# Refining a minibinder against an SMI1/KNR4 family protein

The starting design is a 67-residue minibinder whose two helices lie against a loop-rich surface of its target, an SMI1/KNR4 family protein.

Target sequence: MKQLSEALARFVQQQDLYNAAHGLFQDHDIQPRTENLTDCWDNRIPISPELEYLYSHYELIDAKAAGTHKLKNAAVEIGDAAVLFFAAPEHLYRQQLGYRWITSGELVQESSSWPSHHVVIATFNDDPLIVDTSAPDSPVYAAIEGGAARQVAKSLANFFTALSILIEGACTFKGELIDEDTYETKAAYIEHVKPLLHHLLGENQTTYLLNYLSFC

Starting binder sequence: LKLFRLFRRRWNRLALKISVAVLKERPDSDEEADRVLDERLREAYEKMAAEFIEKQGDRIEEELRRA

Helix 1 supplies most of the interface. Near its beginning, binder R5 forms a salt bridge with target E145, and binder R9 sits among target A81, F124, S214 and F215. Farther along, binder L16 and V20 meet a hydrophobic patch around target F25. Helix 2 runs back to meet the target loop from D181 to E184.

All structures here are predictions, and each change in binding is a computer model's assessment of them, with nothing measured. Every round starts from the best design so far, called the parent sequence, and is compared with it.

Round 1. The binder receives F7Y/N12S/D34L. In the parent sequence, F7 grazes target Y183, N12 hydrogen-bonds to target N125, and D34 rests against target G67. Predicted affinity falls sharply, and the variant is dropped. It cannot be placed reliably on the target, so its contacts are unknown. Serine may be too short to reach N125, but any of the replacements could be responsible.

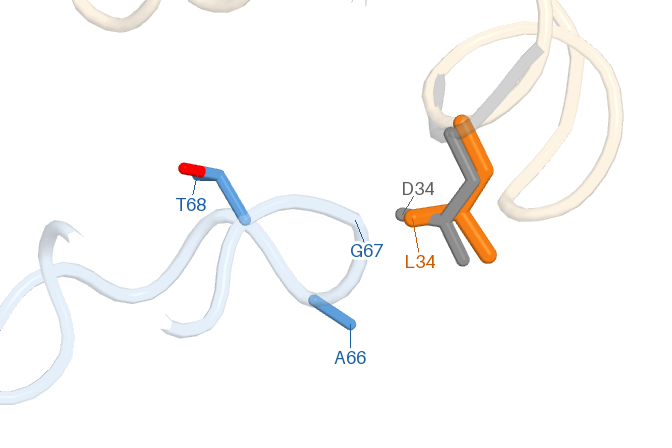
D34L is shown near target A66, G67 and T68, with the variant laid onto the earlier design's pose, the old side chain in gray, the new one in orange and target residues in blue. Throughout, dashed lines are the polar contacts of just the one model drawn; a bond that most other predictions lack is treated as absent in the text.

Round 2. D30E lengthens an acidic side chain on helix 2 that only brushes target G67. Computed binding is about the same, and D30 stays. The glutamate makes a similarly faint contact with target A66, suggesting that extra reach matters little at this edge of the interface.

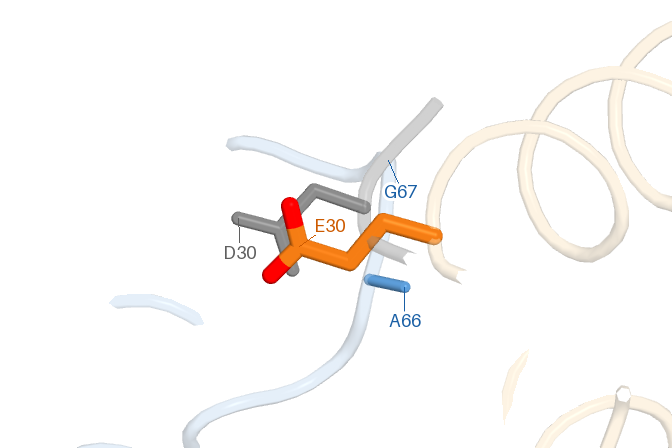
D30E is shown beside target A66 and G67.

Round 3. R9G/D30W/L41Y alters both helices. Besides its packing contacts, binder R9 hydrogen-bonds to target T185 and to the backbone of target Y183, L213 and S214. Binder D30 lies at the fringe near target G67, while L41 has no lasting target contact. The result is a large predicted loss, and the parent sequence stands. No dependable bound arrangement emerges. Glycine can supply none of arginine's side-chain interactions, which makes R9G the likeliest cause, although it is not tested alone.

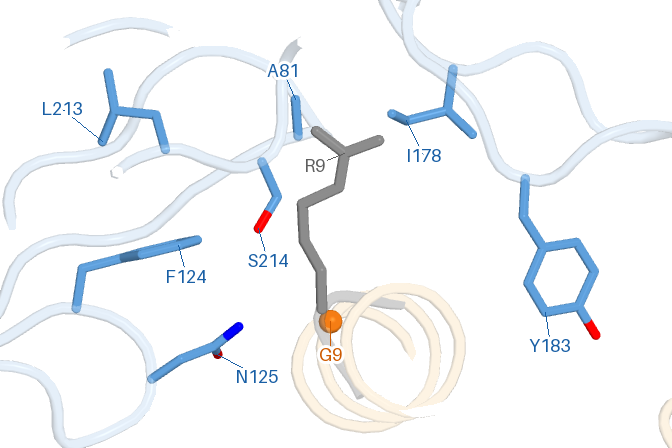
R9G is shown among target A81, F124, Y183, L213 and S214.

Round 4. L23E puts an acid in place of a helix 1 leucine that lies against target A65. Predicted affinity rises, and the variant becomes the parent sequence. E23 touches both A65 and A66 of the target, and binder V20 gains contact with target L24. Glutamate can pack through its methylene groups while leaving its charge in water, which may suit this loop better than leucine does. Target K64 is nearby, but no salt bridge to it appears.

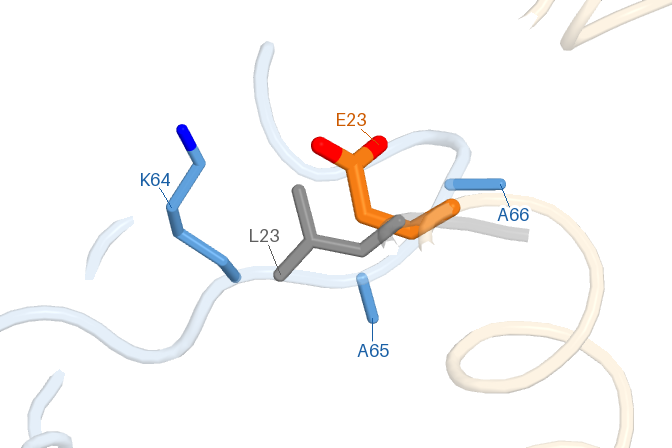
L23E is shown with target K64, A65 and A66.

Round 5. L16G removes a binder side chain that nestles against target F25, V83 and F85. The replacement is predicted to be harmless, but it offers no advantage and L16 is kept. Glycine scarcely reaches F25, and binder V20, E23 and M48 also lose some packing. Meanwhile, binder R5 and R9 gain backbone hydrogen bonds with target N125, and binder R13 meets target V83. These adjustments may offset the usual cost of emptying a hydrophobic site and putting glycine in a helix.

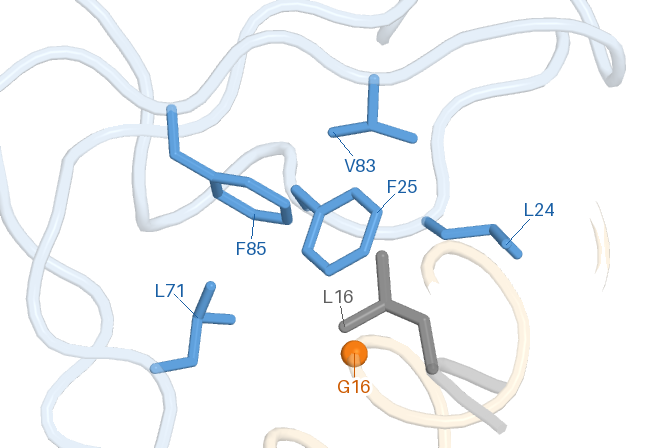
L16G is shown facing target L24, F25, L71, V83 and F85.

Round 6. R5F exchanges a positive charge for an aromatic ring. In the current parent sequence, R5 forms salt bridges with target D127 and E145 and hydrogen-bonds to target S214 and the backbone of Y212. Computed binding goes down steeply, so R5 remains. Phenylalanine merely leans on S214, and binder R9 loses its packing with target F124 and S214 and its bond to the L213 backbone. The ring cannot pair with acids, and the disturbance appears to spread to the next helical turn.

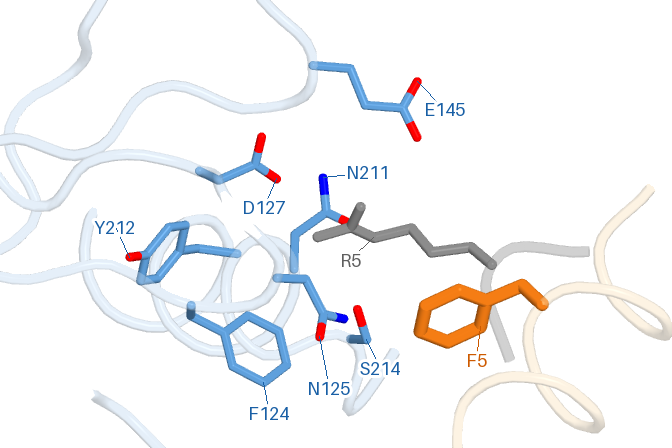
R5F is shown near target D127, E145, Y212 and S214.

Round 7. R5K places lysine at the same binder position, where arginine links target D127, E145, Y212 and S214. This is predicted to be harmful, though less so than phenylalanine, and is not adopted. Lysine makes only glancing contact with E145. Positive charge alone therefore seems insufficient: arginine's flat guanidinium group can span several partners in a way that lysine's compact amine may not.

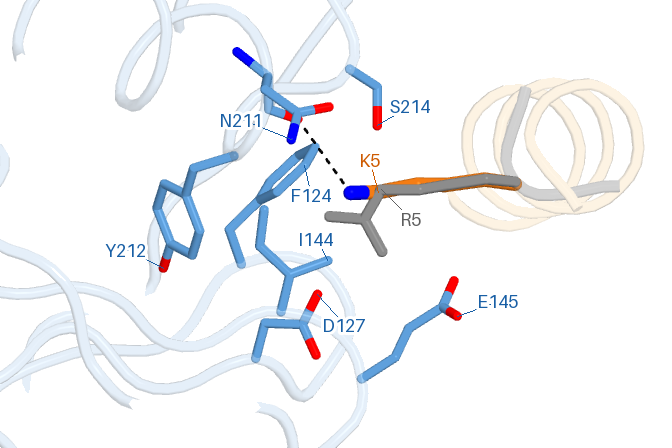
R5K is shown with target D127, I144, E145, Y212 and S214.

Round 8. R10F replaces a binder arginine that pairs with target D80 and E180, hydrogen-bonds to the D80 backbone, and lies along target I178 and Y183. Predicted affinity falls, and R10 is retained. Phenylalanine preserves the packing against I178 and Y183 but none of the polar interactions, and binder M48 loses touch with Y183. The site probably favors both parts of arginine, its hydrocarbon stem and its charged tip.

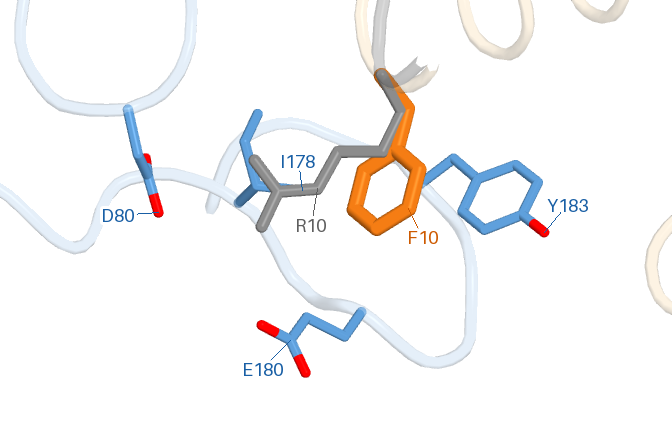
R10F is shown among target D80, I178, E180 and Y183.

Round 9. L6A/L16R/E23D makes replacements along helix 1. Beforehand, L6 contacts target Y183 and E184, L16 covers target F25, V83 and F85, and E23 meets target A65 and A66. A large predicted loss follows, and the set is discarded. The variant has no trustworthy placement from which to read contacts. Since removing the L16 side chain is tolerated, lost leucine packing there is an unlikely explanation by itself. Forcing a charge into that hydrophobic patch could be costly, as could shortening L6 or E23.

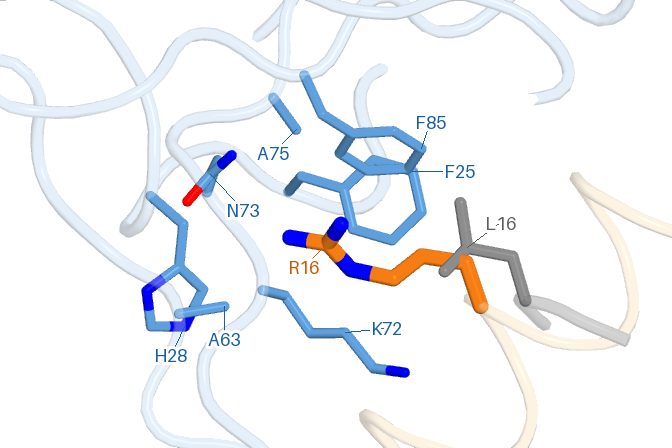
L16R is shown near target F25, H28, K72 and F85.

Round 10. L37I moves the branch point of a helix 2 side chain that lightly touches target A66 and G67. Predicted affinity holds roughly steady, leaving the parent sequence in place. Isoleucine settles against target H69, binder D38 hydrogen-bonds to the same histidine, and binder D30 meets target G67, while binder V22 loses target A66. The contacts along this loop seem to be rearranged without net benefit.

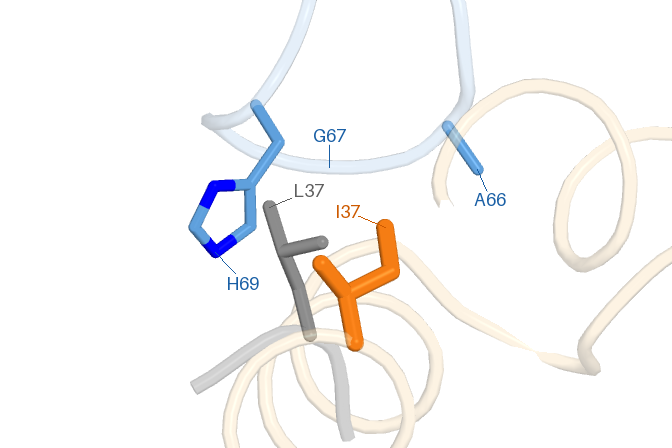
L37I is shown beside target A66, G67 and H69.

Round 11. R5H/K17M/R59Q replaces three basic binder residues. R5 engages the site around target D127 and E145, K17 rests on target L24, and R59 bonds to the target T182 backbone and pairs with E184. Together the replacements are predicted to be very harmful, and none is kept. Histidine hydrogen-bonds to E145 but lacks the salt bridges, methionine still contacts L24, and glutamine hardly reaches T182. Binder R9 again loses its bond to target L213. The resemblance to round 6 points toward position 5, though losing R59 may also contribute.

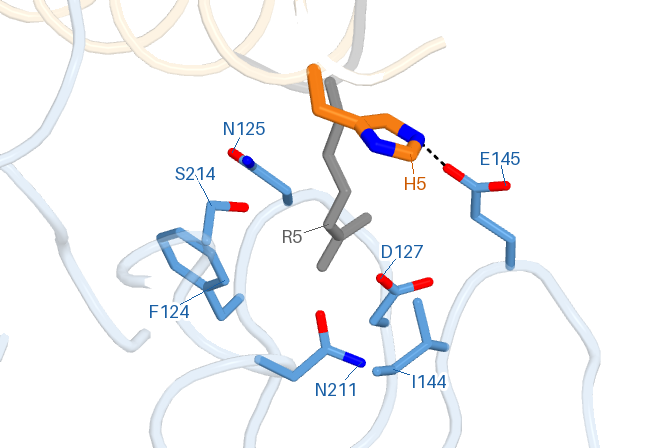
R5H is shown with target N125, D127, E145 and S214.

Round 12. R13Y introduces an aromatic ring where the binder's arginine contacts target L24 and D80 and forms a salt bridge with target E77. Computed binding goes up, and Y13 joins E23 in the parent sequence. Tyrosine gives up the salt bridge and lies against target D80 and V83. Binder F7 and R9 gain packing with target Y183 and F215, respectively, and binder K55 pairs with target D181, although binder R8 loses packing with target N125. The ring may fit this partly hydrophobic surface well enough to seat the whole binder better.

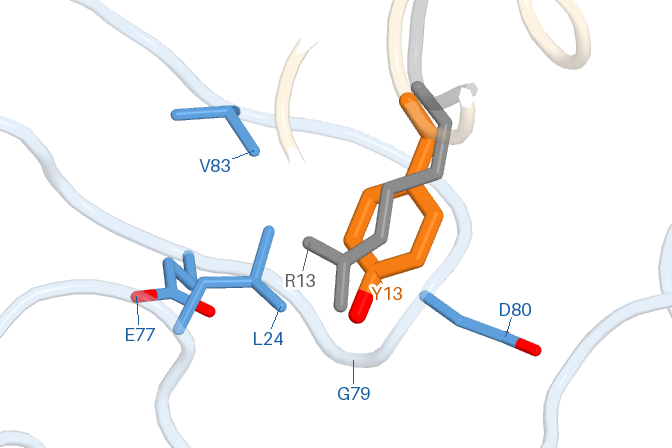
R13Y is shown among target L24, E77, G79, D80 and V83.

Round 13. L14E adds a charge at a helix 1 position with no persistent target contact. There is no appreciable predicted gain or loss, so L14 stays. The glutamate also finds no partner, which probably explains the tolerance. A new contact between binder E23 and target K64 brings no evident benefit.

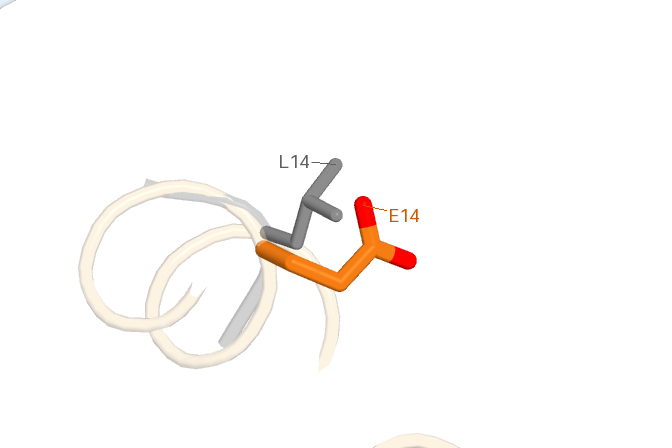
L14E is shown with no target residue close enough to draw.

Round 14. D28E lengthens an acid in the binder's connecting loop, away from the interface. Computed binding is essentially unchanged, and the replacement is not carried forward. E28 likewise stays clear of the target, so a change that preserves the charge presumably has little to act on.

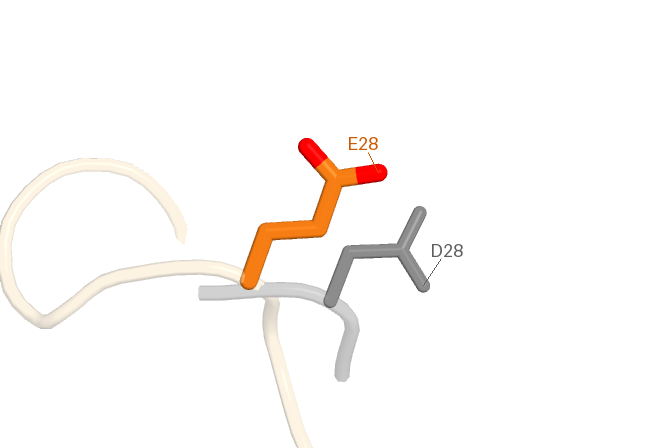
D28E is shown without target residues, as none lies nearby.

Round 15. F4L/R26G/Q56N alters both helices and the loop between them. Binder F4 and R26 make no sustained target contact, while Q56 hydrogen-bonds to the backbone of target D181. The combination is predicted to be helpful, and all three replacements enter the parent sequence. L4 and G26 remain off the interface, and N56 keeps the backbone bond. Binder K55 now packs against D181, and binder R59 recovers its bond to the target T182 backbone. The shorter amide might draw helix 2 closer, or glycine might ease the binder's turn, but no single replacement can be credited.

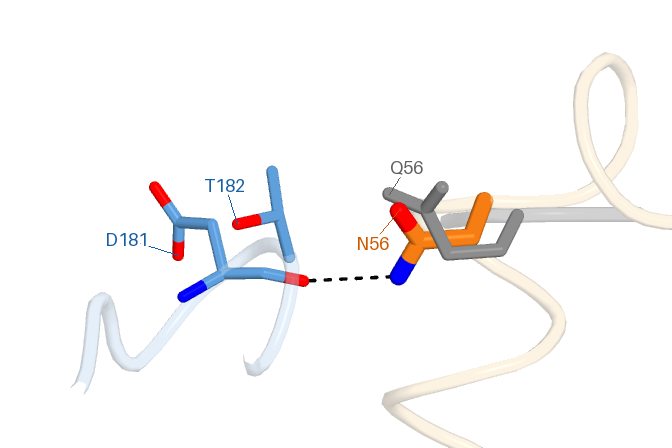
Q56N is shown beside target D181 and T182.

Round 16. R9E/S19T/E23D combines a charge reversal with two smaller changes. Binder R9 occupies its site around target F124 and S214, S19 shares a backbone-to-backbone hydrogen bond with target A66, and E23 touches target A65 and A66. Predicted affinity falls, and the parent sequence is unchanged. E9 contacts target F124 and N125 and bonds to S214, but arginine's bonds to Y183, T185 and L213 are gone. T19 only skims target A65 and H69, D23 keeps its packing and bonds to the A66 backbone, and binder F7 loses target Y183. A carboxylate cannot donate hydrogen bonds to backbone carbonyls, so R9E is a plausible cause, though its effect is not isolated.

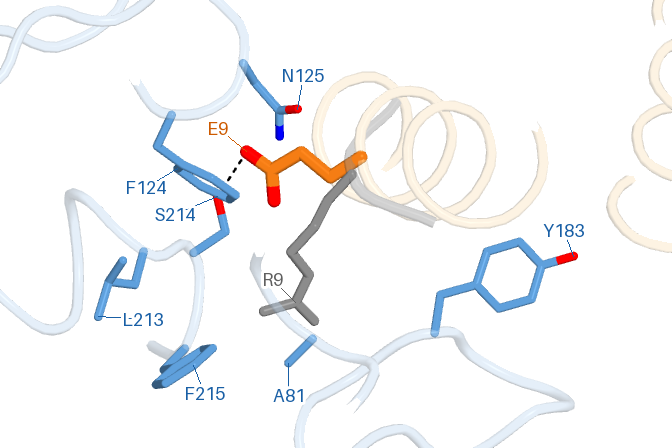
R9E is shown among target F124, N125, Y183, L213 and S214.

Round 17. S19M puts a longer, nonpolar side chain on the binder residue whose backbone bonds to target A66. Computed binding stays about level, and S19 is kept. Methionine makes only light contact with target A65, A66, H69 and K72. Binder E23 gains a bond to the A66 backbone, while binder D30 and A33 meet target G67 and A66, respectively. These additions may balance the bond lost at position 19.

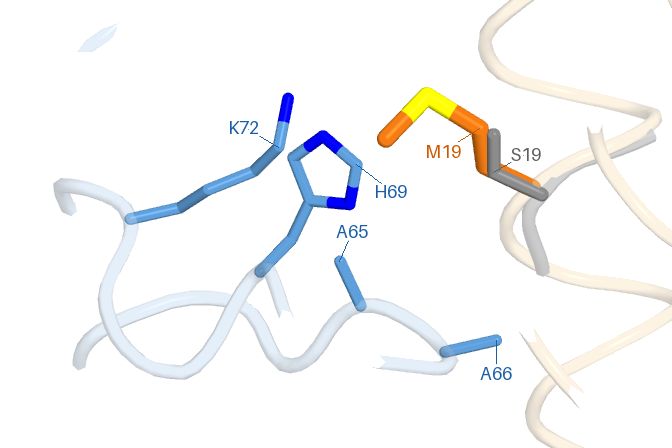
S19M is shown near target A65, A66, H69 and K72.

The best design overall comes from round 15 and carries F4L/R13Y/L23E/R26G/Q56N. Its predicted affinity is far above that of the start, and its interface is modelled with confidence.

Final binder sequence: LKLLRLFRRRWNYLALKISVAVEKEGPDSDEEADRVLDERLREAYEKMAAEFIEKNGDRIEEELRRA

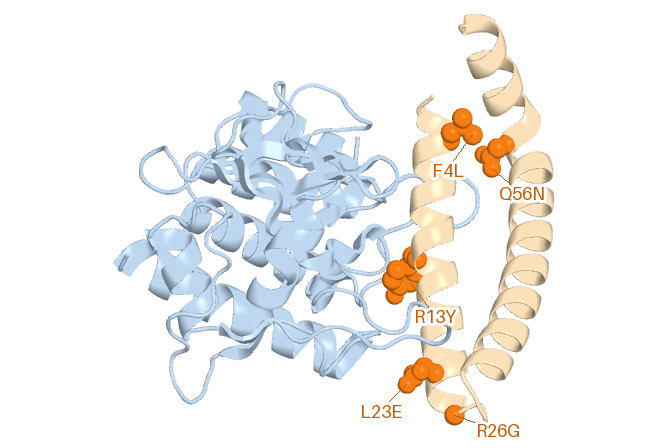
The whole final complex is shown with the target in pale blue, the binder in pale orange and the side chains that differ from the start as orange spheres.

For this target, the predictions favor arginines at binder positions 5, 9 and 10. R5 faces target E145 and outperforms both lysine and phenylalanine, although its salt bridges do not persist in the final model. R10 combines pairing to target D80 and E180 with packing against I178 and Y183. R9 bonds to the target backbone at Y183, L213 and S214, and its importance is inferred from those contacts and from combined replacements.

Around these arginines, the predictions prefer tyrosine at binder position 13, against target L24, D80 and V83, and glutamate at position 23, beside target A65 and A66. The best design also surrounds target Y183 with nonpolar binder residues L6, F7, M48 and F52, and meets target D181, T182 and E184 with polar or basic K55, N56 and R59. Binder positions 14, 16, 19, 28, 30 and 37 tolerate the single replacements tried, without a predicted gain. The clearest change to avoid is replacing R5 or R10. On the less direct evidence of combined replacements, the predictions also discourage removing or reversing the charge at position 9 and pointing a charge from position 16 into the target's hydrophobic patch.